Student: The target is a DUF1801 domain-containing protein from Actinomycetota: MAAKKDPTAEVLDTIAAMTERDRAVAERLHEVITTAAPELSPRLWYKQPAYALGGPKGKVLCFFRGADVDGERYLSFGFSGEARLDDGGLWPTAYAVTEVTDAVAERITGLVQDAVSGTR

The starting design is a 68-residue minibinder: SAEEDAERAFKAVQKALEGMSLEGQLEFLEKVAEFVEKNFSPFDAFSQKFYQLLEQVRWKVEDLYDAQ

Where do they meet?

Tutor: The target offers strands bearing Trp45, Phe63 and Ser76 to Phe79, a loop carrying Tyr46, and basic residues including Lys4, Arg43, Lys57 and Arg65. All structures and effects here are computed, not measured, with each effect reflecting a prediction model's assessment of the interface. Each step alters the best design so far, the template.

Student: Binder Tyr51, in helix 3, rests against target Trp45 and Tyr46. Would you expect Y51F to loosen the binder's hold?

Tutor: Yes, it is predicted to loosen. The variant cannot be placed reliably on the target. Only a hydroxyl is removed, and it has no hydrogen bond to the target in the template, so the contacts leave this unexplained.

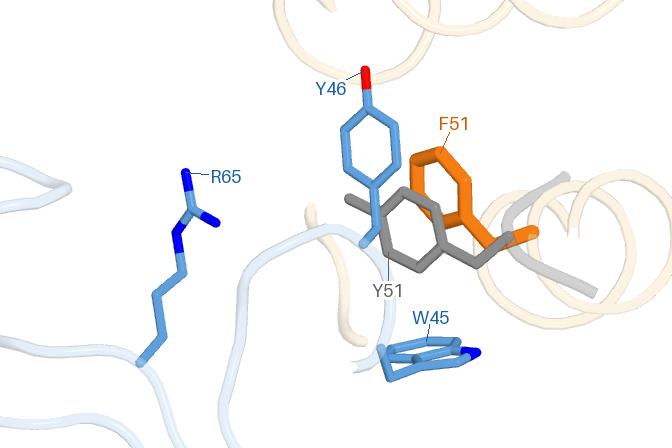
Y51F beside target Trp45, Tyr46 and Arg65, with the old side chain gray, the new one orange and target residues blue. Dashes in these pictures mark polar contacts in a single prediction; the discussion ignores those that don't recur across predictions.

Student: Phe43, in a binder loop, lies against target Phe63, Ser76, Phe77, Gly78 and Ala94. What is the expected affinity change for F43Q?

Tutor: A decrease. No dependable pose emerges. A flexible, polar amide probably covers this patch of strands less well than a flat, nonpolar ring.

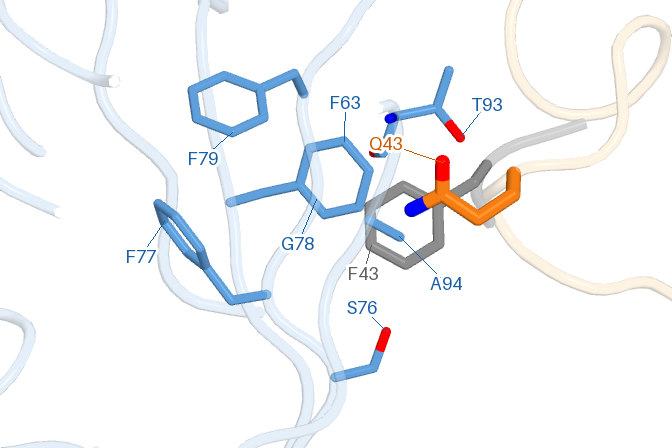
F43Q with target Phe63, Ser76 to Phe79 and Ala94.

Student: Binder Asp66, late in helix 3, forms a salt bridge with target Lys4. Does D66K make the binder less effective?

Tutor: Yes, less effective in the prediction, and its placement is uncertain. The replacement likely turns attraction to Lys4 into repulsion.

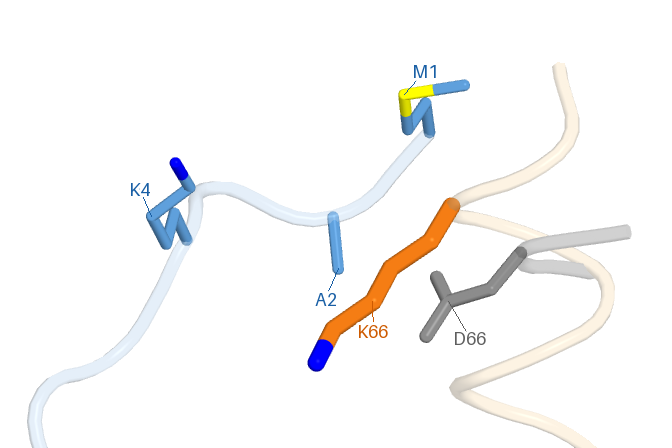
D66K near target Met1, Ala2 and Lys4.

Student: In the same helix, Glu55 pairs with target Arg43. Does the E55Q variant bind more tightly than the template?

Tutor: No; predicted binding is far weaker, with no trustworthy pose. Glutamine keeps roughly the shape of glutamate, which suggests that the negative charge is what matters opposite Arg43.

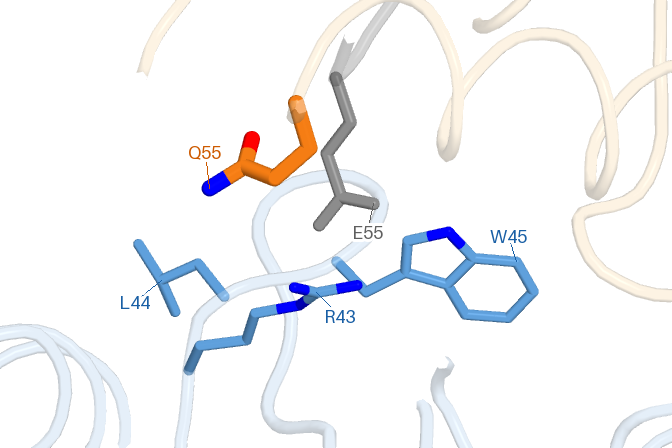
E55Q beside target Arg43, Leu44 and Trp45.

Student: Y51A removes the binder ring that meets target Trp45 and Tyr46. Is that better, worse or a tie?

Tutor: A predicted tie, so Tyr51 stays. Alanine still touches both residues. Binder Val36 and Phe40 now meet Tyr46 while Ala33 leaves it, binder Glu37 trades its hydrogen bond to Tyr46 for contact with target Lys47, and Phe43 loses target Phe77. This rearrangement may compensate for the missing ring, though it leaves open why phenylalanine fares worse.

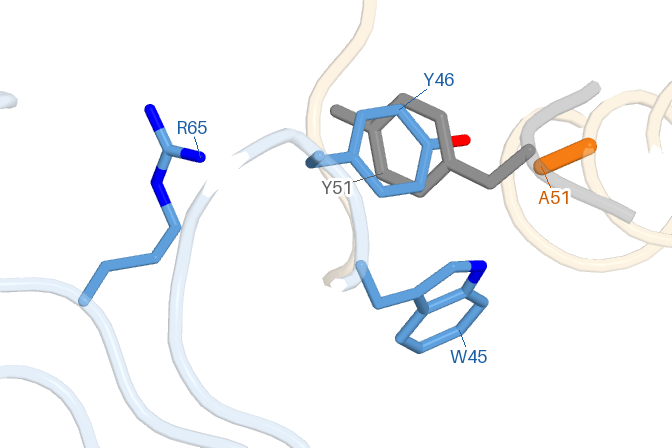
Y51A with target Trp45, Tyr46 and Arg65.

Student: Would you expect F43D, at the binder ring covering target Phe63 and Ala94, to loosen the hold?

Tutor: Yes, the modelled hold loosens greatly, and no clear arrangement is found. Besides losing the ring, the binder would probably have to strip water from a charge to cover that patch.

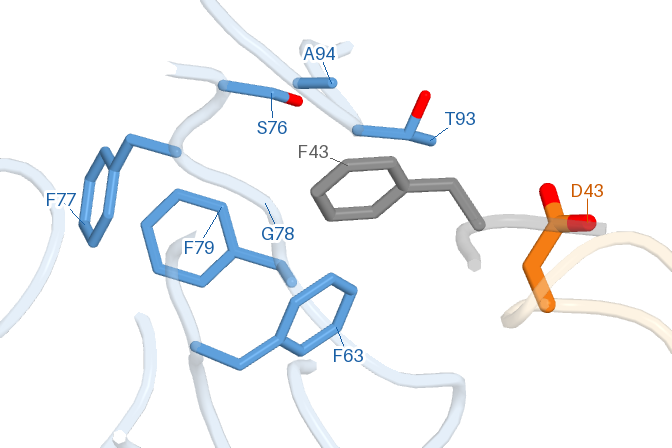
F43D among target Phe63, Ser76 to Phe79 and Ala94.

Student: F43N puts a neutral amide in place of that same ring. What affinity change is expected?

Tutor: A large decrease, again without a reliable pose. Charge alone therefore cannot explain these losses; the likelier common cause is exchanging broad nonpolar packing for a smaller polar group.

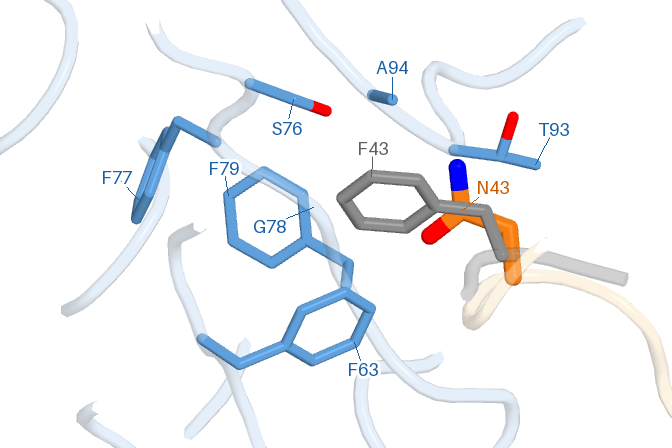
F43N facing target Phe63, Ser76 to Phe79 and Ala94.

Student: Binder Glu34, in helix 2, only grazes target Tyr46. Does E34W render the binder less effective?

Tutor: Yes, it is computed to be less effective. Its position on the target is unresolved, and such a marginal starting contact offers little explanation.

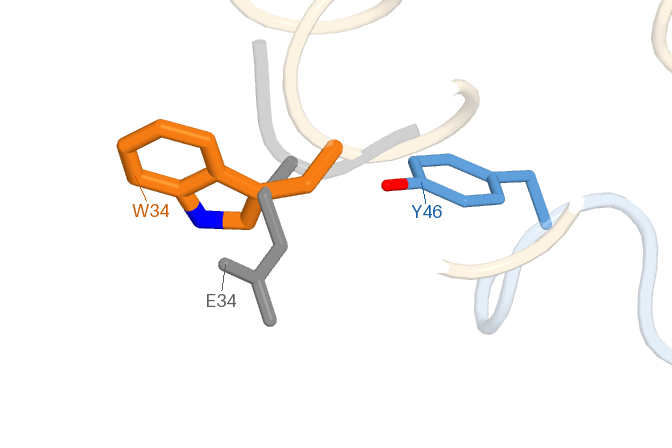
E34W next to target Tyr46.

Student: Binder Asp63, in helix 3, makes a salt bridge with target Lys57. Does D63R bind more tightly than the template?

Tutor: No; binding is predicted to be much weaker. There is no settled pose to inspect, but arginine would plausibly be repelled by Lys57 and nearby target Lys4.

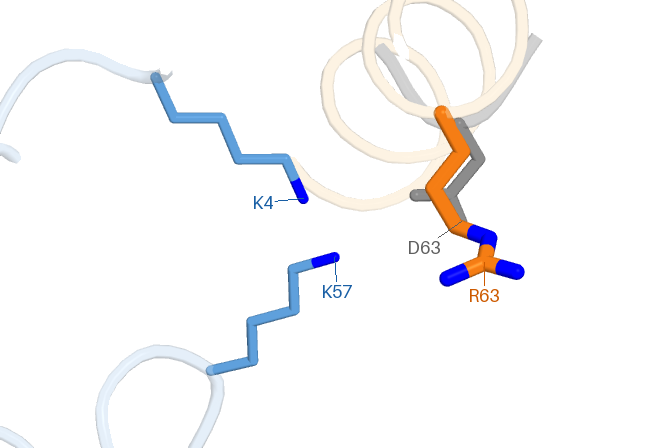
D63R, overlaid on the earlier design's pose, with target Lys4 and Lys57.

Student: Binder Glu27, in helix 2, has no lasting contact with the target. How would you tag E27K: better, worse or tie?

Tutor: Better, by a large predicted margin, and it becomes the template. Lys27 also stays clear of the target, but contacts around target Tyr46 change. Binder Val36 and Pro42 now pack against it, and Ser47 gains a backbone hydrogen bond to it, while the Ala33 contact and Glu37 hydrogen bond disappear. Binder Phe43 also loses target Phe77. The benefit seems indirect, perhaps through how helix 2 and the following loop sit.

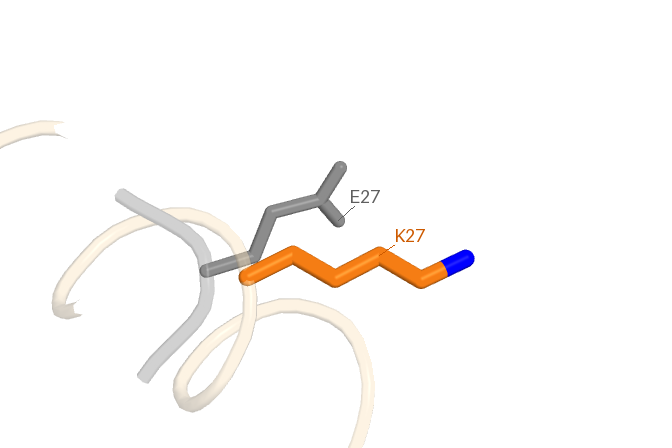
E27K, with the old binder overlaid on the new pose and no target residue near enough to draw.

Student: Binder Trp59, in helix 3, leans on target Arg43 and Lys57. Would you expect W59D to loosen the hold?

Tutor: Yes, the prediction is a much looser hold. Asp59 touches Lys57 but loses Arg43, and forms a salt bridge with neither. The broad indole probably supports these long side chains in a way a short acid cannot, despite its complementary charge.

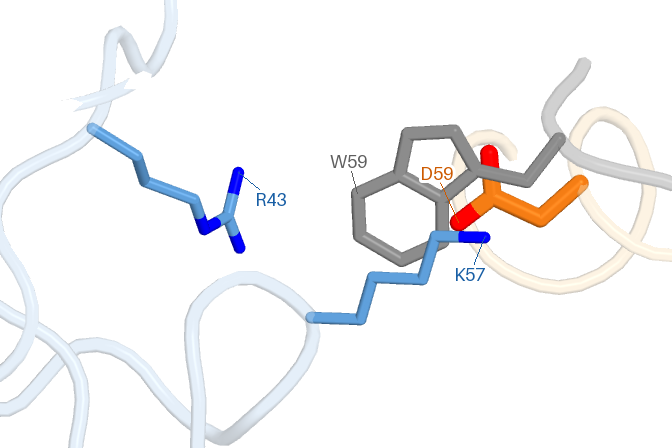
W59D with target Arg43 and Lys57.

Student: Pro42, in the binder loop, nestles among target Trp45, Tyr46, Phe63 and Arg65. What is the expected affinity change for P42I?

Tutor: A steep decrease. Isoleucine reaches the same residues, so the partners alone don't account for it. Proline's constrained backbone may hold the loop in a shape that fits this surface.

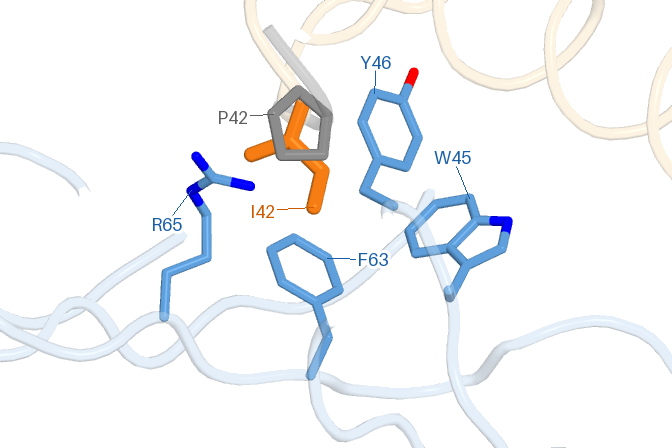
P42I amid target Trp45, Tyr46, Phe63 and Arg65.

Student: Binder Tyr65, near the end of helix 3, touches target Met1. Does Y65M make binding less effective?

Tutor: No; it is modelled as about equally effective, and the template keeps Tyr65. Methionine has no persistent target contact, suggesting that touching Met1 contributes little.

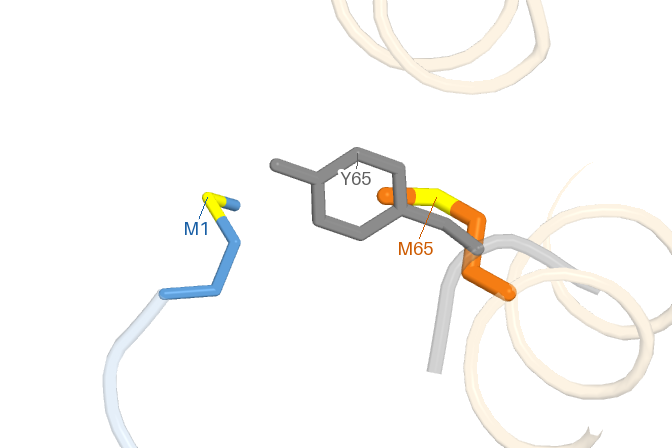
Y65M near target Met1.

Student: In this template, binder Phe43 contacts target Phe63, Arg65, Ser76 and Ala94. Does F43Y bind more tightly?

Tutor: No; computed binding is far weaker. Tyrosine hydrogen-bonds to target Ser76 and the Gly78 backbone and adds packing with Phe77 and Gly78, but leaves Arg65. Target Tyr46 loses its links to binder Val36, Pro42 and Ser47, regaining Ala33 and the hydrogen bond from Glu37, which also pairs with Arg65. Accommodating the hydroxyl apparently shifts the binder at a cost the new bonds do not repay.

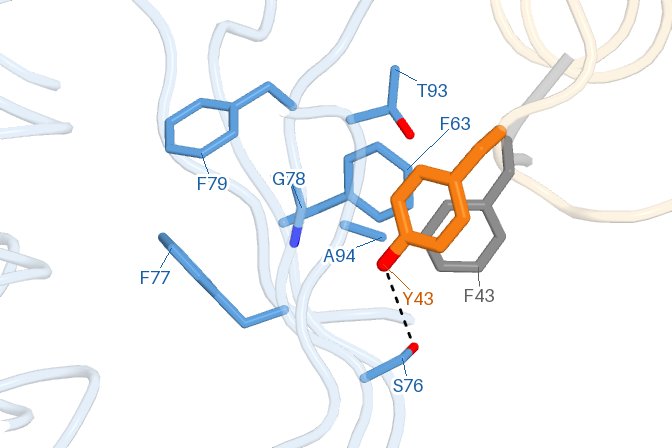
F43Y against target Phe63, Ser76 to Phe79 and Ala94.

Student: Binder Ala33, in helix 2, makes no consistent target contact in the template. Is A33F better, worse or a tie?

Tutor: Better in the prediction, so it joins E27K in the template. Phe33 does not engage the target either, although binder Gln52 now reaches target Lys59. The larger side chain might adjust packing within the binder.

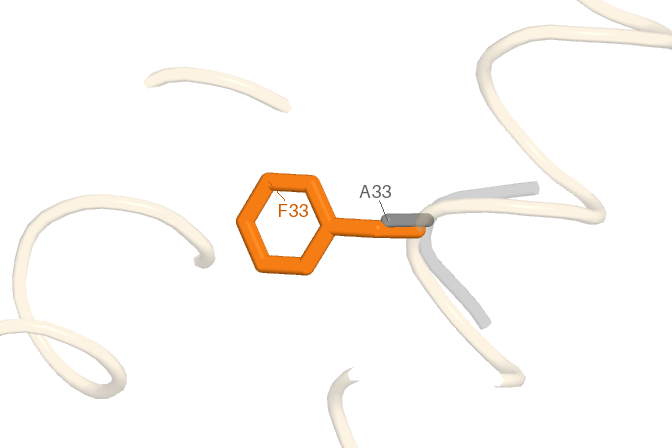
A33F, with no target residue close enough to show.

Student: Would you expect Q52Y, at that helix 3 contact with target Lys59, to loosen the hold?

Tutor: No, the predicted hold is essentially unchanged, and Gln52 stays. Tyrosine also lies against Lys59, so either side chain seems able to supply this contact.

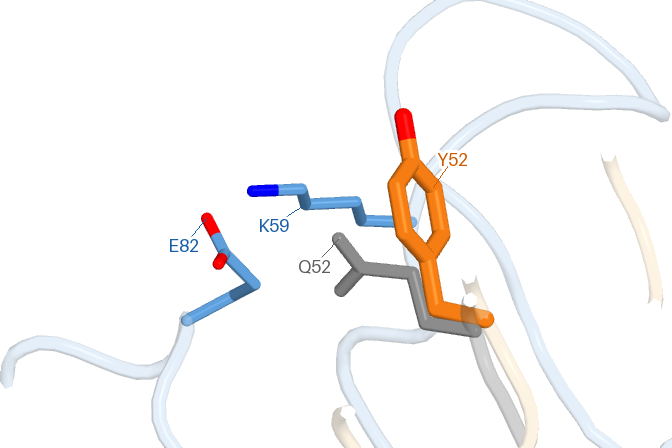
Q52Y beside target Lys59 and Glu82.

Student: Binder Lys49, also in helix 3, lacks a regular partner on the target. What affinity change is expected for K49E?

Tutor: None to speak of, so the replacement is not kept. Glu49 finds no partner either. Extra negative charge seems to offer little without a basic target residue to pair with.

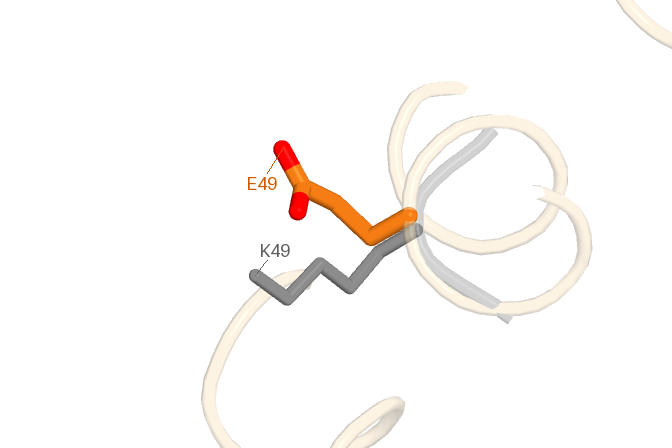
K49E, with no target residue within drawing range.

Student: Which design comes out best overall?

Tutor: E27K/A33F, which has a confidently modelled interface and is predicted to bind far better than the start: SAEEDAERAFKAVQKALEGMSLEGQLKFLEKVFEFVEKNFSPFDAFSQKFYQLLEQVRWKVEDLYDAQ

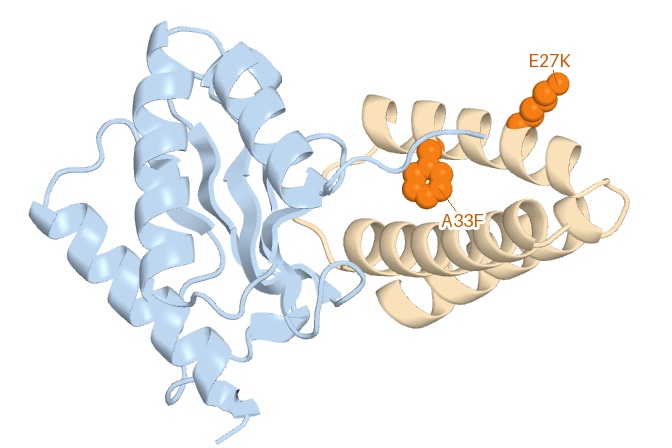
The whole final complex, with the target pale blue, the binder pale orange and the E27K/A33F side chains as orange spheres.

Student: What does this target want from a binder?

Tutor: The predictions favor a loop with proline at binder position 42, against target Trp45, Tyr46, Phe63 and Arg65, and phenylalanine at 43, over Phe63, Ser76, Gly78 and Ala94. Along helix 3 they favor acids facing basic target residues, Glu55 with Arg43 and Asp66 with Lys4, plus the broad ring of Trp59 against Arg43 and Lys57. Binder Asp63 is also preferred to arginine, although its salt bridge is absent from the final interface.

In the best model, binder Val36, Glu37, Phe40, Ser47 and Tyr51 help surround target Tyr46, while binder Gln48 meets target Trp45, Ser80 and Gly81. Lys27 and Phe33 appear to help the binder from outside the interface. Positions 49, 52 and 65 tolerate the replacements tried, and 51 accepts alanine but not phenylalanine.

The predictions disfavor polar side chains or even an added hydroxyl at 43, isoleucine at 42, tryptophan at 34, a short acid at 59, neutralizing 55, and reversing the charge at 63 or 66.